Student: The target is a dinucleotide-utilizing protein from Verrucomicrobiota, possibly one domain of it: MPLTPDESTRYSRQIMLDEIGEEGQERLKNSSILCIGTGGLGSPAILYLAAAGVGAIGLIDPDQVDLSNLHRQILHDTDRTNTPKLASARDRLAKVNPCVKIIEHPGRFNTGNCLDLLSGYDLILDGSDNFPTRFCANDAAFFQKKPLIHGAISQFEGQVTVFAPHLGGPCYRCLLPEPPPEGAVPT

The starting minibinder is: IKVELIALYLNDNGKIAFAHIRVRPDSDDDDARLLLSLLVGAVIAYLVFRVINQIAEDDRRRR

Backbone model:
Amino acid sequence: MPLTPDESTRYSRQIMLDEIGEEGQERLKNSSILCIGTGGLGSPAILYLAAAGVGAIGLIDPDQVDLSNLHRQILHDTDRTNTPKLASARDRLAKVNPCVKIIEHPGRFNTGNCLDLLSGYDLILDGSDNFPTRFCANDAAFFQKKPLIHGAISQFEGQVTVFAPHLGGPCYRCLLPEPPPEGAVPT
Amino acid sequence: IKVELIALYLNDNGKIAFAHIRVRPDSDDDDARLLLSLLVGAVIAYLVFRVINQIAEDDRRRR
């Protein structure tokens, strides 16, 4: 879909970049992303993607906004404490960029819903911090031949990984067949 | 702030089939937690843009 006049103005500084251009901005508008988690990692990534003009962003997060996390979960704010993270995210993102379609998926991302959820999206972003969700996202993306982008933050570093085994690369299981030895405890 | 490309695999068509990026602050300052999350978020957004372009290029060539 072409950009509206309001969208052309909103994204004018991005469109000026040769790497994006009007065609690149239209590709963003025509794209859909499923995002798992709206917490510390998901917050800045989702904000950047919405501000940049991704056409549709699906969110799944079973949690509520907790005051103790607001120092890093910048998508949420004090007025939303003890409310669902999905509703908080929807309301905030509508004010950041009303041109982006936000799709709320209630509940927890798991083996029971992962394939149906991902089927409506071009790619999946895993911002969760747990092992079951990570393997579930990997398997769903592998099965549907869609790219998976995984982010993780530890006390000392952040990591971002792109998995596209349908393009000839490894999946998560290919790279990490076993837990690290001594000093690592899978949870 | 260091952004390190640890691994990159491009397939025969030049598409990203795997990438692993590490983001580290220049110091061990624990107060840098928010900055780290913002930088990781920015790297994610950039990679999403790159991957979206790969998908669009594949669709165009298959017509």
């Amino acid at each position: 879909m072409p950009l509206t006049p309001d969208e052309s103005t909103r994204y004018s500084r991005q469109i000026m970049l040769d790497e994006i251009g009007e065609e690149g901005q239209e590709r963003l508008k025509n794209s859909s992303i499923l995002c798992i988690g709206t917490g510390g990692l998901g917050s800045p990534a989702i904000l950047y993607l919405a501000a940049a003009g991704v056409g549709a962003i699906g969110l799944i997060d079973p949690d509520q906004v907790d005051l103790s996390n607001l120092h890093r979960q910048i998508l949420h704010d004090t007025d939303r404490t003890n409310t669902p993270k999905l509703a908080s995210a929807r309301d905030r993102l509508a004010k950041v960029n009303p041109c982006v379609k936000i799709i709320e998926h209630p509940g927890r991302f798991n083996t029971g819903n992962c394939l149906d959820l991902l089927s409506g999206y071009d790619l999946i972003l895993d911002g969760s911090d747990n092992f079951p969700t990570r393997f579930c996202a990997n398997d769903a993306a592998f099965f549907q031949k869609k790219p998976l982008i995984h982010g993780a933050i530890s006390q000392f570093e952040g990591q971002v990984t792109v998995f596209a085994p349908h393009l000839g690369g490894p999946c998560y299981r290919c790279l990490l067949p076993e837990p690290p030895p001594e000093g690592a405890v899978p949870t | 702030i260091k952004v390190e490309l640890i691994a990159l695999y491009l397939n025969d068509n030049g598409k990203i089939a795997f990438a692993h990026i590490r983001v580290r602050p220049d110091s061990d300052d624990d107060d840098a937690r928010l900055l780290l999350s913002l930088l990781v978020g920015a790297v994610i957004a950039y990679l999403v843009f790159r991957v979206i372009n790969q998908i669009a290029e594949d669709d165009r060539r298959r017509r």

Where do they meet?

Tutor: Binder strand 17–24 pairs with target strand 158–164, while the binder's helix lays Ile44 and Val48 against a hydrophobic surface including target Leu41, Leu49, Leu125 and Ile149. All structures and outcomes here are computed, so treat them as plausible estimates rather than measurements.

Student: With the start as the incumbent, our best so far, what do the binder swaps I21W/L36F/F49Q do?

Tutor: Predicted affinity is lower. Trp21 and Phe36 keep the old contacts despite their added bulk, while Gln49 loses target Glu19 and Ile20. No single swap can be blamed.

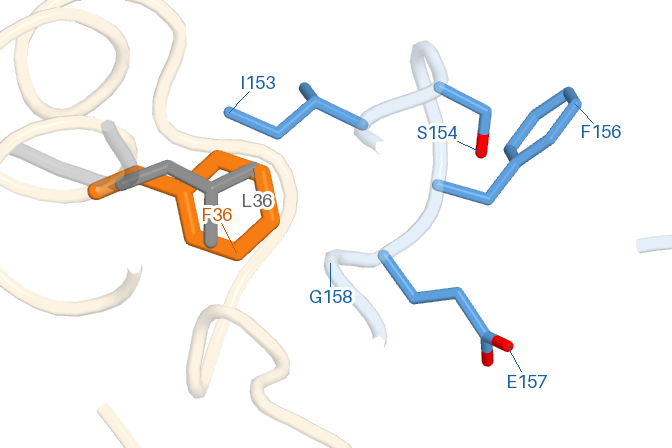
L36F beside target Ile153, Glu157 and Gly158, with the old side chain gray, the new orange and the target blue. Dashes in these pictures mark polar contacts in a single prediction; some don't hold up in repeat predictions, and the text doesn't count them.

Student: And L36N/V40L/I44L/I52E?

Tutor: The calculation disfavors it. Leu40 reaches more of the target, but Asn36 loses target Ile153, and Leu44 loses target Leu41 and Ile149. Glu52 sits near target Asp122, where like charges probably repel.

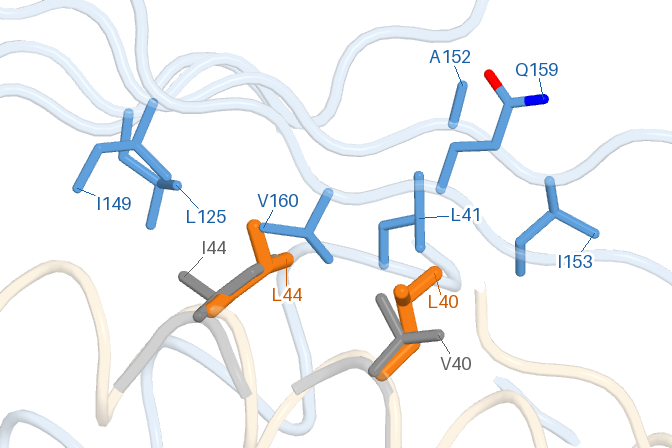
I44L and V40L among target Leu41, Leu125, Ile153 and Val160.

Student: What about F18N/R33E/L38G?

Tutor: It is predicted to be harmless, and the incumbent stays. Asn18 trades packing against target Thr161, Phe163 and Leu175 for a hydrogen bond to the target backbone. Glu33 forms a salt bridge with target Arg72, while Gly38 loses the bond to target Tyr48. Gains and losses may cancel.

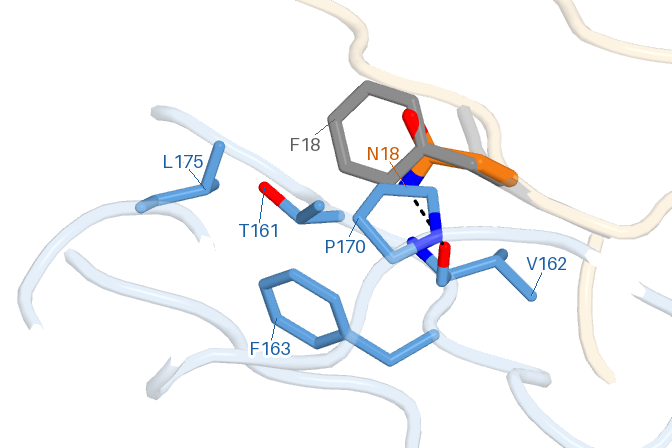
F18N near target Phe163, Pro170 and Leu175.

Student: How does A17L/V43L/A45L fare?

Tutor: Predicted affinity is about the same. Leu17 adds target Gly169, Leu43 still meets target Val160, and Leu45 rests against target Tyr48, Leu49 and Ala52. Binder Tyr9 and Asn11 release target loop 167–169, perhaps offsetting that.

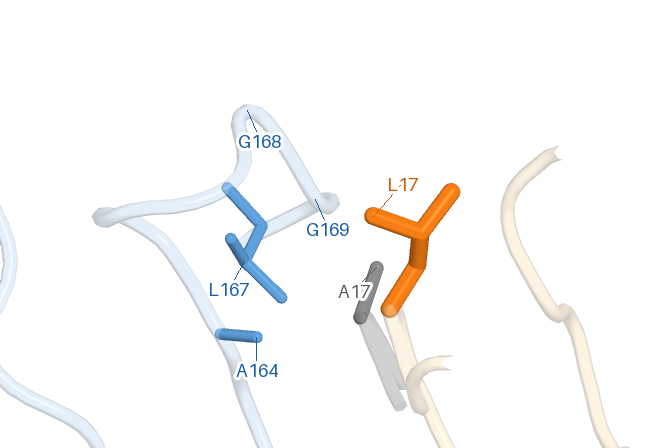
A17L beside target Ala164, Leu167 and Gly169.

Student: And the N11S/I44E/F49S mutant?

Tutor: It is predicted to be harmful. Ser11 loses the bond to target Leu167, Ser49 only grazes target Leu28, and the binder shifts. Glu44 bonds to target Gly151's backbone, probably too little compensation for burying a charge.

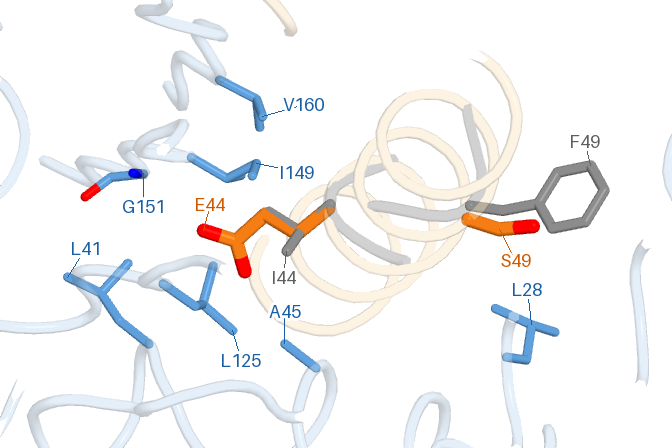
I44E and F49S with target Leu28, Leu125, Ile149 and Gly151.

Student: What happens with I21N/R22D/I44D/F49R?

Tutor: Predicted affinity is far lower. No reliable placement emerges, so the new contacts are unknown. Plausibly, Asp22 repels target Glu157, formerly Arg22's salt-bridge partner, and Asp44 suits the hydrophobic surface poorly.

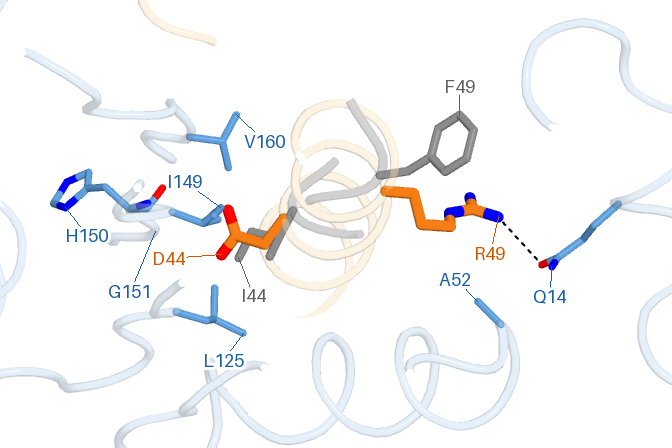
I44D and F49R with target Ala52, Leu125, Ile149 and Val160.

Student: And R24I/D30K/G41Y/F49W?

Tutor: This mutant is strongly disfavored by the calculation. Ile24 loses the salt bridge to target Glu157, Lys30 makes no lasting contact, and Trp49 stays by target Leu28. Tyr41 gains packing around target Pro44, but binder Val40, Ala42 and Ile44 each lose some, suggesting the ring wedges the helix away.

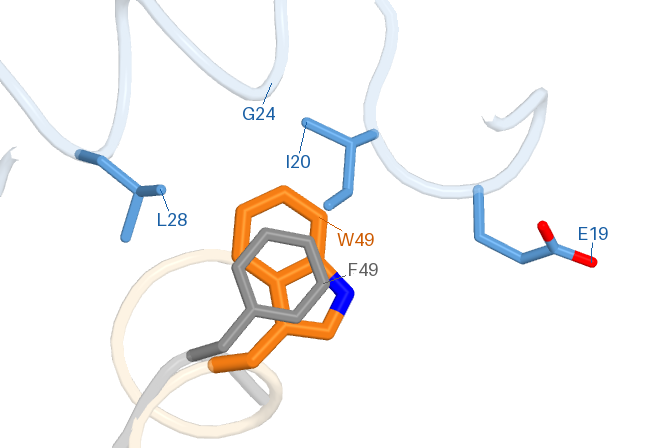
F49W beside target Glu19, Ile20, Gly24 and Leu28.

Student: What of I21K/V48L/I52A?

Tutor: It is predicted to be very harmful. The modelled complex is too uncertain for contacts to explain why. Previously, binder Ile21 paired with target Val160, Val48 met target Ile33 and Leu49, and Ile52 touched target Arg27 and Ser31.

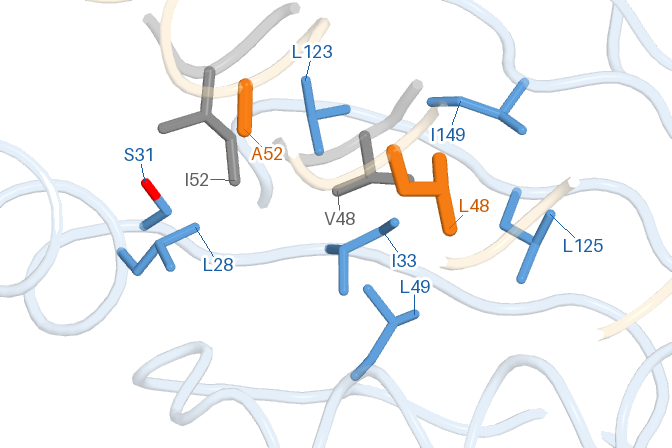
V48L and I52A with target Ser31, Ile33, Leu49 and Leu123.

Student: And P25V/V40T/V48I?

Tutor: Predicted affinity is higher, making this the incumbent. Val25 has the backbone NH that proline lacks and bonds to target Phe156's backbone, apparently extending the strand pairing. Thr40 keeps valine's shape and contacts, and Ile48 reaches target Leu125 instead of Leu123. Binder Arg22 loses its salt bridge, while binder Asp28 gains a bond to target Gln155. The credit cannot be divided.

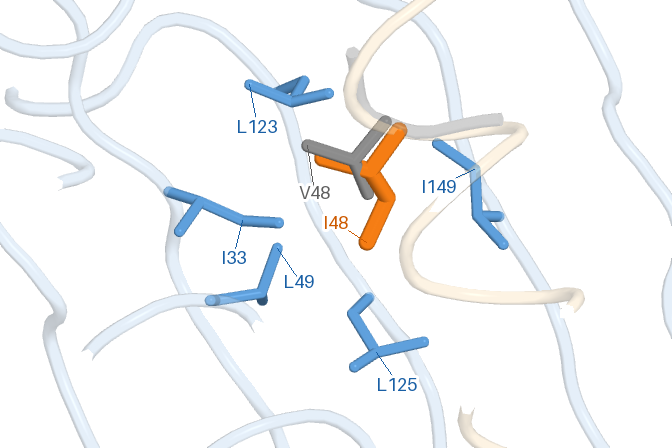
V48I among target Ile33, Leu49, Leu125 and Ile149.

Student: From there, what does N11S/F18R/I21S/G41S do?

Tutor: The calculation strongly disfavors it. Ser11 loses the bond to target Leu167, and Arg18 retains only target Pro170, though Ser41 bonds to target Leu41's backbone. Ser21 keeps its strand pairing, so any cost there may lie in the binder's own fold.

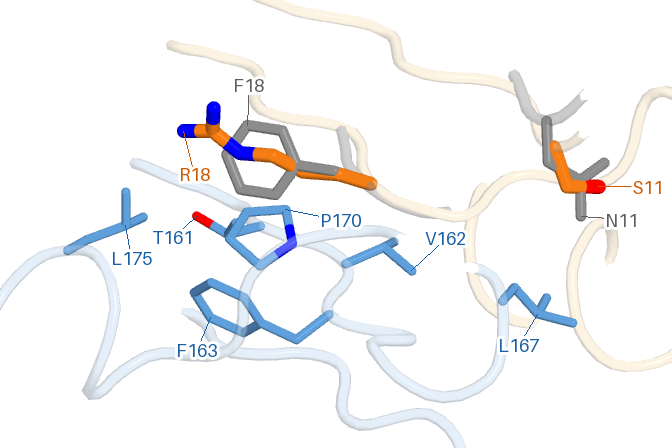
F18R and N11S near target Phe163, Leu167 and Pro170.

Student: How about A19Y/D28L/T40F/D58Y?

Tutor: Predicted affinity is much lower. Tyr19 and Leu28 still meet target Val162 and Gln155 respectively, and Tyr58 has no stable partner. Phe40 leaves target Leu41 for Ile153, Gln159 and Val160, while binder Leu36 loses packing, possibly through crowding.

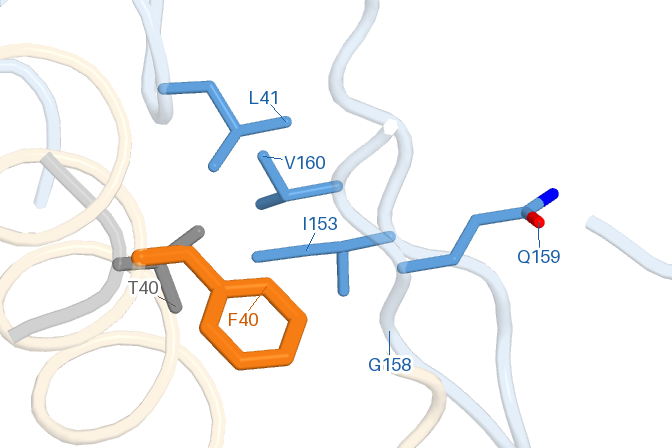
T40F among target Leu41, Ile153 and Val160.

Student: And H20T/R22K/G41Y?

Tutor: These swaps are predicted to be very harmful. Thr20 loses target Gln159 and Thr161, and Lys22 loses target Glu157 despite keeping the positive charge. Tyr41 presses against the target helix, where room seems limited.

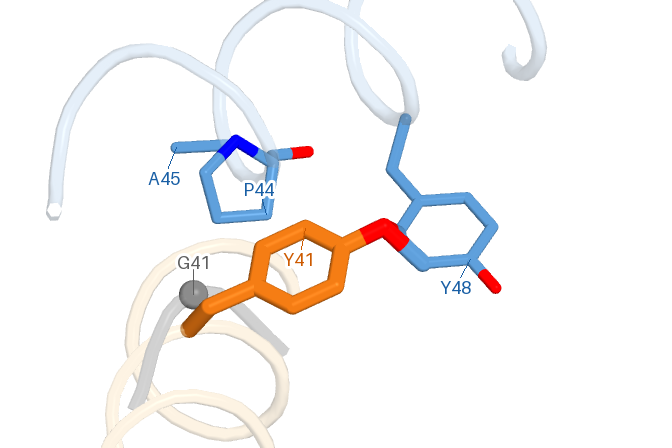
G41Y against target Pro44, Ala45 and Tyr48.

Student: What does R22N/T40L/V43Y give?

Tutor: Lower predicted affinity. Asn22 bonds to target Glu157 and Leu40 adds packing, but Tyr43 only brushes target Val160, and binder Leu38 loses its bond to target Tyr48. The extra bulk may unseat the helix.

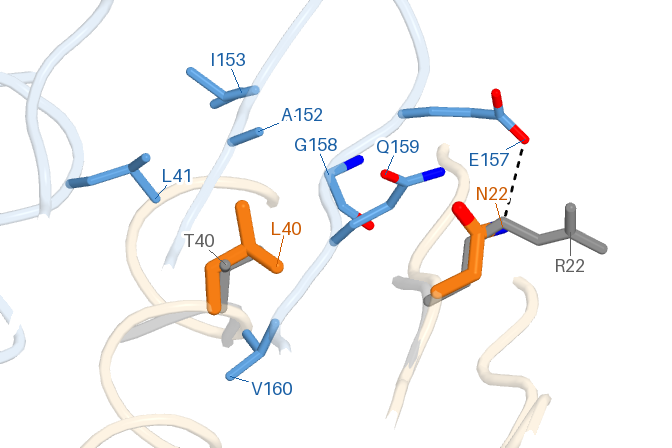
T40L and R22N with target Leu41, Ile153, Glu157 and Gln159.

Student: And D28G/L34R/N53Q/A56K?

Tutor: The calculation favors this mutant, which becomes the incumbent. The longer Gln53 keeps a bond to target Arg27 and adds one to target Gly24's backbone. Lys56 reaches beyond alanine to bond with target Asn30's backbone and form a salt bridge with target Asp122. Gly28 gives up the bond to target Gln155, and position 34 stays peripheral. The new polar contacts are a likely explanation, though no mutant isolates them.

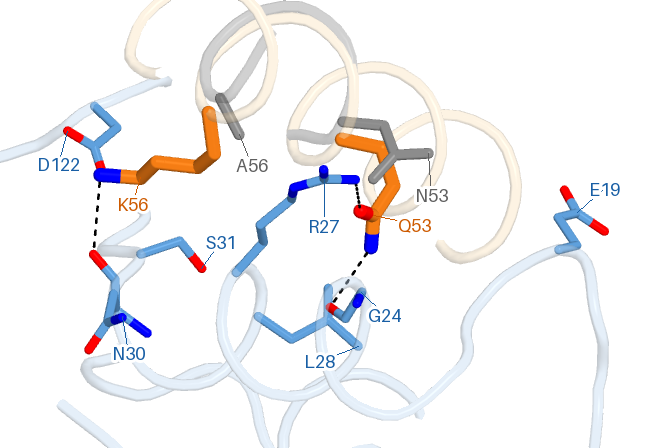
N53Q and A56K with target Gly24, Arg27, Asn30 and Asp122.

Student: On that background, what about R33S/V43L/I52T/R60K?

Tutor: It is predicted to be harmful. Ser33 remains marginal, Leu43 keeps target Val160, and Lys60 gains a salt bridge with target Glu23. The smaller, polar Thr52 loses target Leu28 and Leu123, which may outweigh that gain.

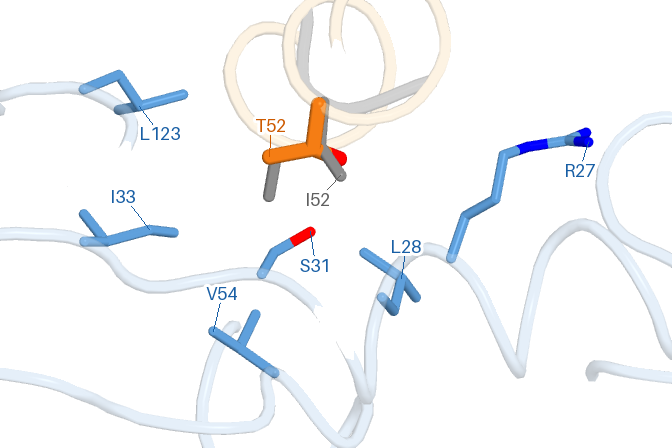
I52T near target Leu28, Ser31 and Leu123.

Student: And A17S/L36E/I52K/K56R?

Tutor: Predicted affinity is far lower. Ser17 keeps its backbone pairing, but the binder shifts: Glu36 loses target Phe156 and Glu157, Lys52 leaves target Leu28 and Leu123, and Arg56 keeps none of lysine's contacts. Charges at two hydrophobic positions may drive the movement.

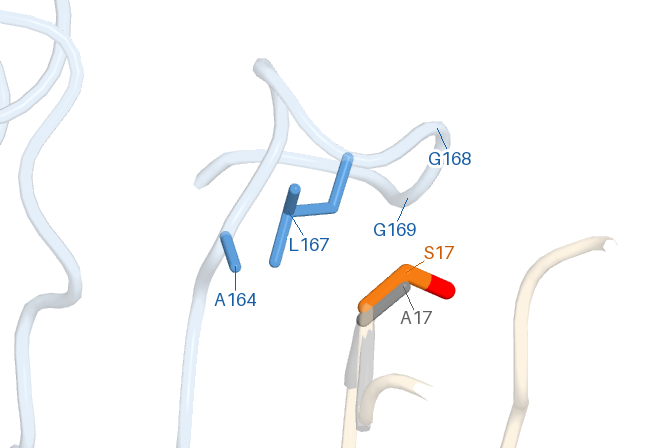
A17S beside target Ala164, Leu167 and Gly168.

Student: How does A17V/G28D/G41A/F49A fare?

Tutor: Predicted affinity is essentially unchanged, so the incumbent stays. Val17 adds target Gly168 and Gly169, Asp28 regains its bond to target Gln155, and Ala41 fits against the target helix. Ala49 loses target Leu49 and Ala52, suggesting the ring is dispensable or its loss compensated.

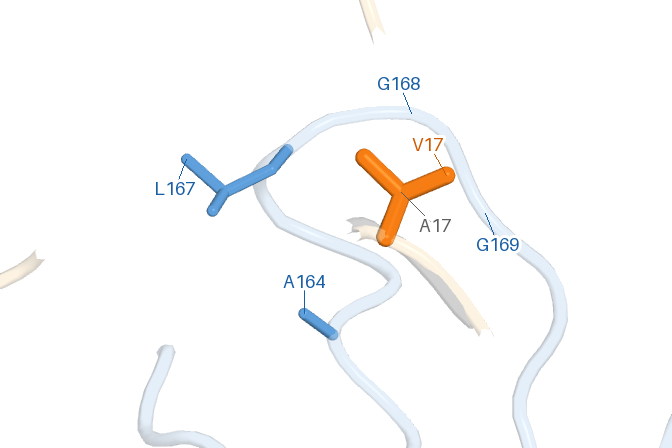
A17V beside target Leu167, Gly168 and Gly169.

Student: Which design is best overall?

Tutor: The one combining P25V/V40T/V48I with D28G/L34R/N53Q/A56K. Its interface is confidently modelled, and its predicted affinity is far higher than the start's: IKVELIALYLNDNGKIAFAHIRVRVDSGDDDARRLLSLLTGAVIAYLIFRVIQQIKEDDRRRR

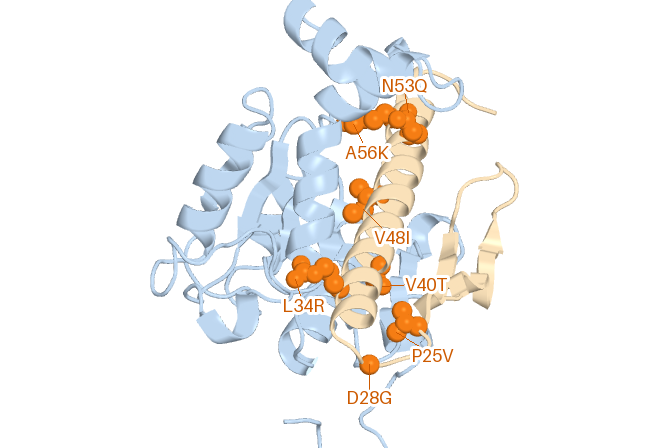
The final complex, with the target pale blue, the binder pale orange and side chains that differ from the start as orange spheres.

Student: So what does this target want from a binder?

Tutor: Since the swaps come in groups, each preference is an inference. The predictions favor a binder strand paired through positions 17, 19, 21, 23 and 25, with His20 bonding to target Thr161 and arginines at 22 and 24 facing target Glu157.

On the binder's helix, they favor branched hydrophobic side chains, namely Leu36, Ile44, Ile48 and Ile52, with a compact residue at 40 and glycine or alanine at 41. Long polar side chains suit the rim, where Gln53 and Lys56 reach target Arg27 and Asp122. Binder positions 17 and 49 look more forgiving.

They disfavor polar or charged replacements at binder positions 21, 36, 44 and 52, and bulk at 40 or 41, even when it adds contacts.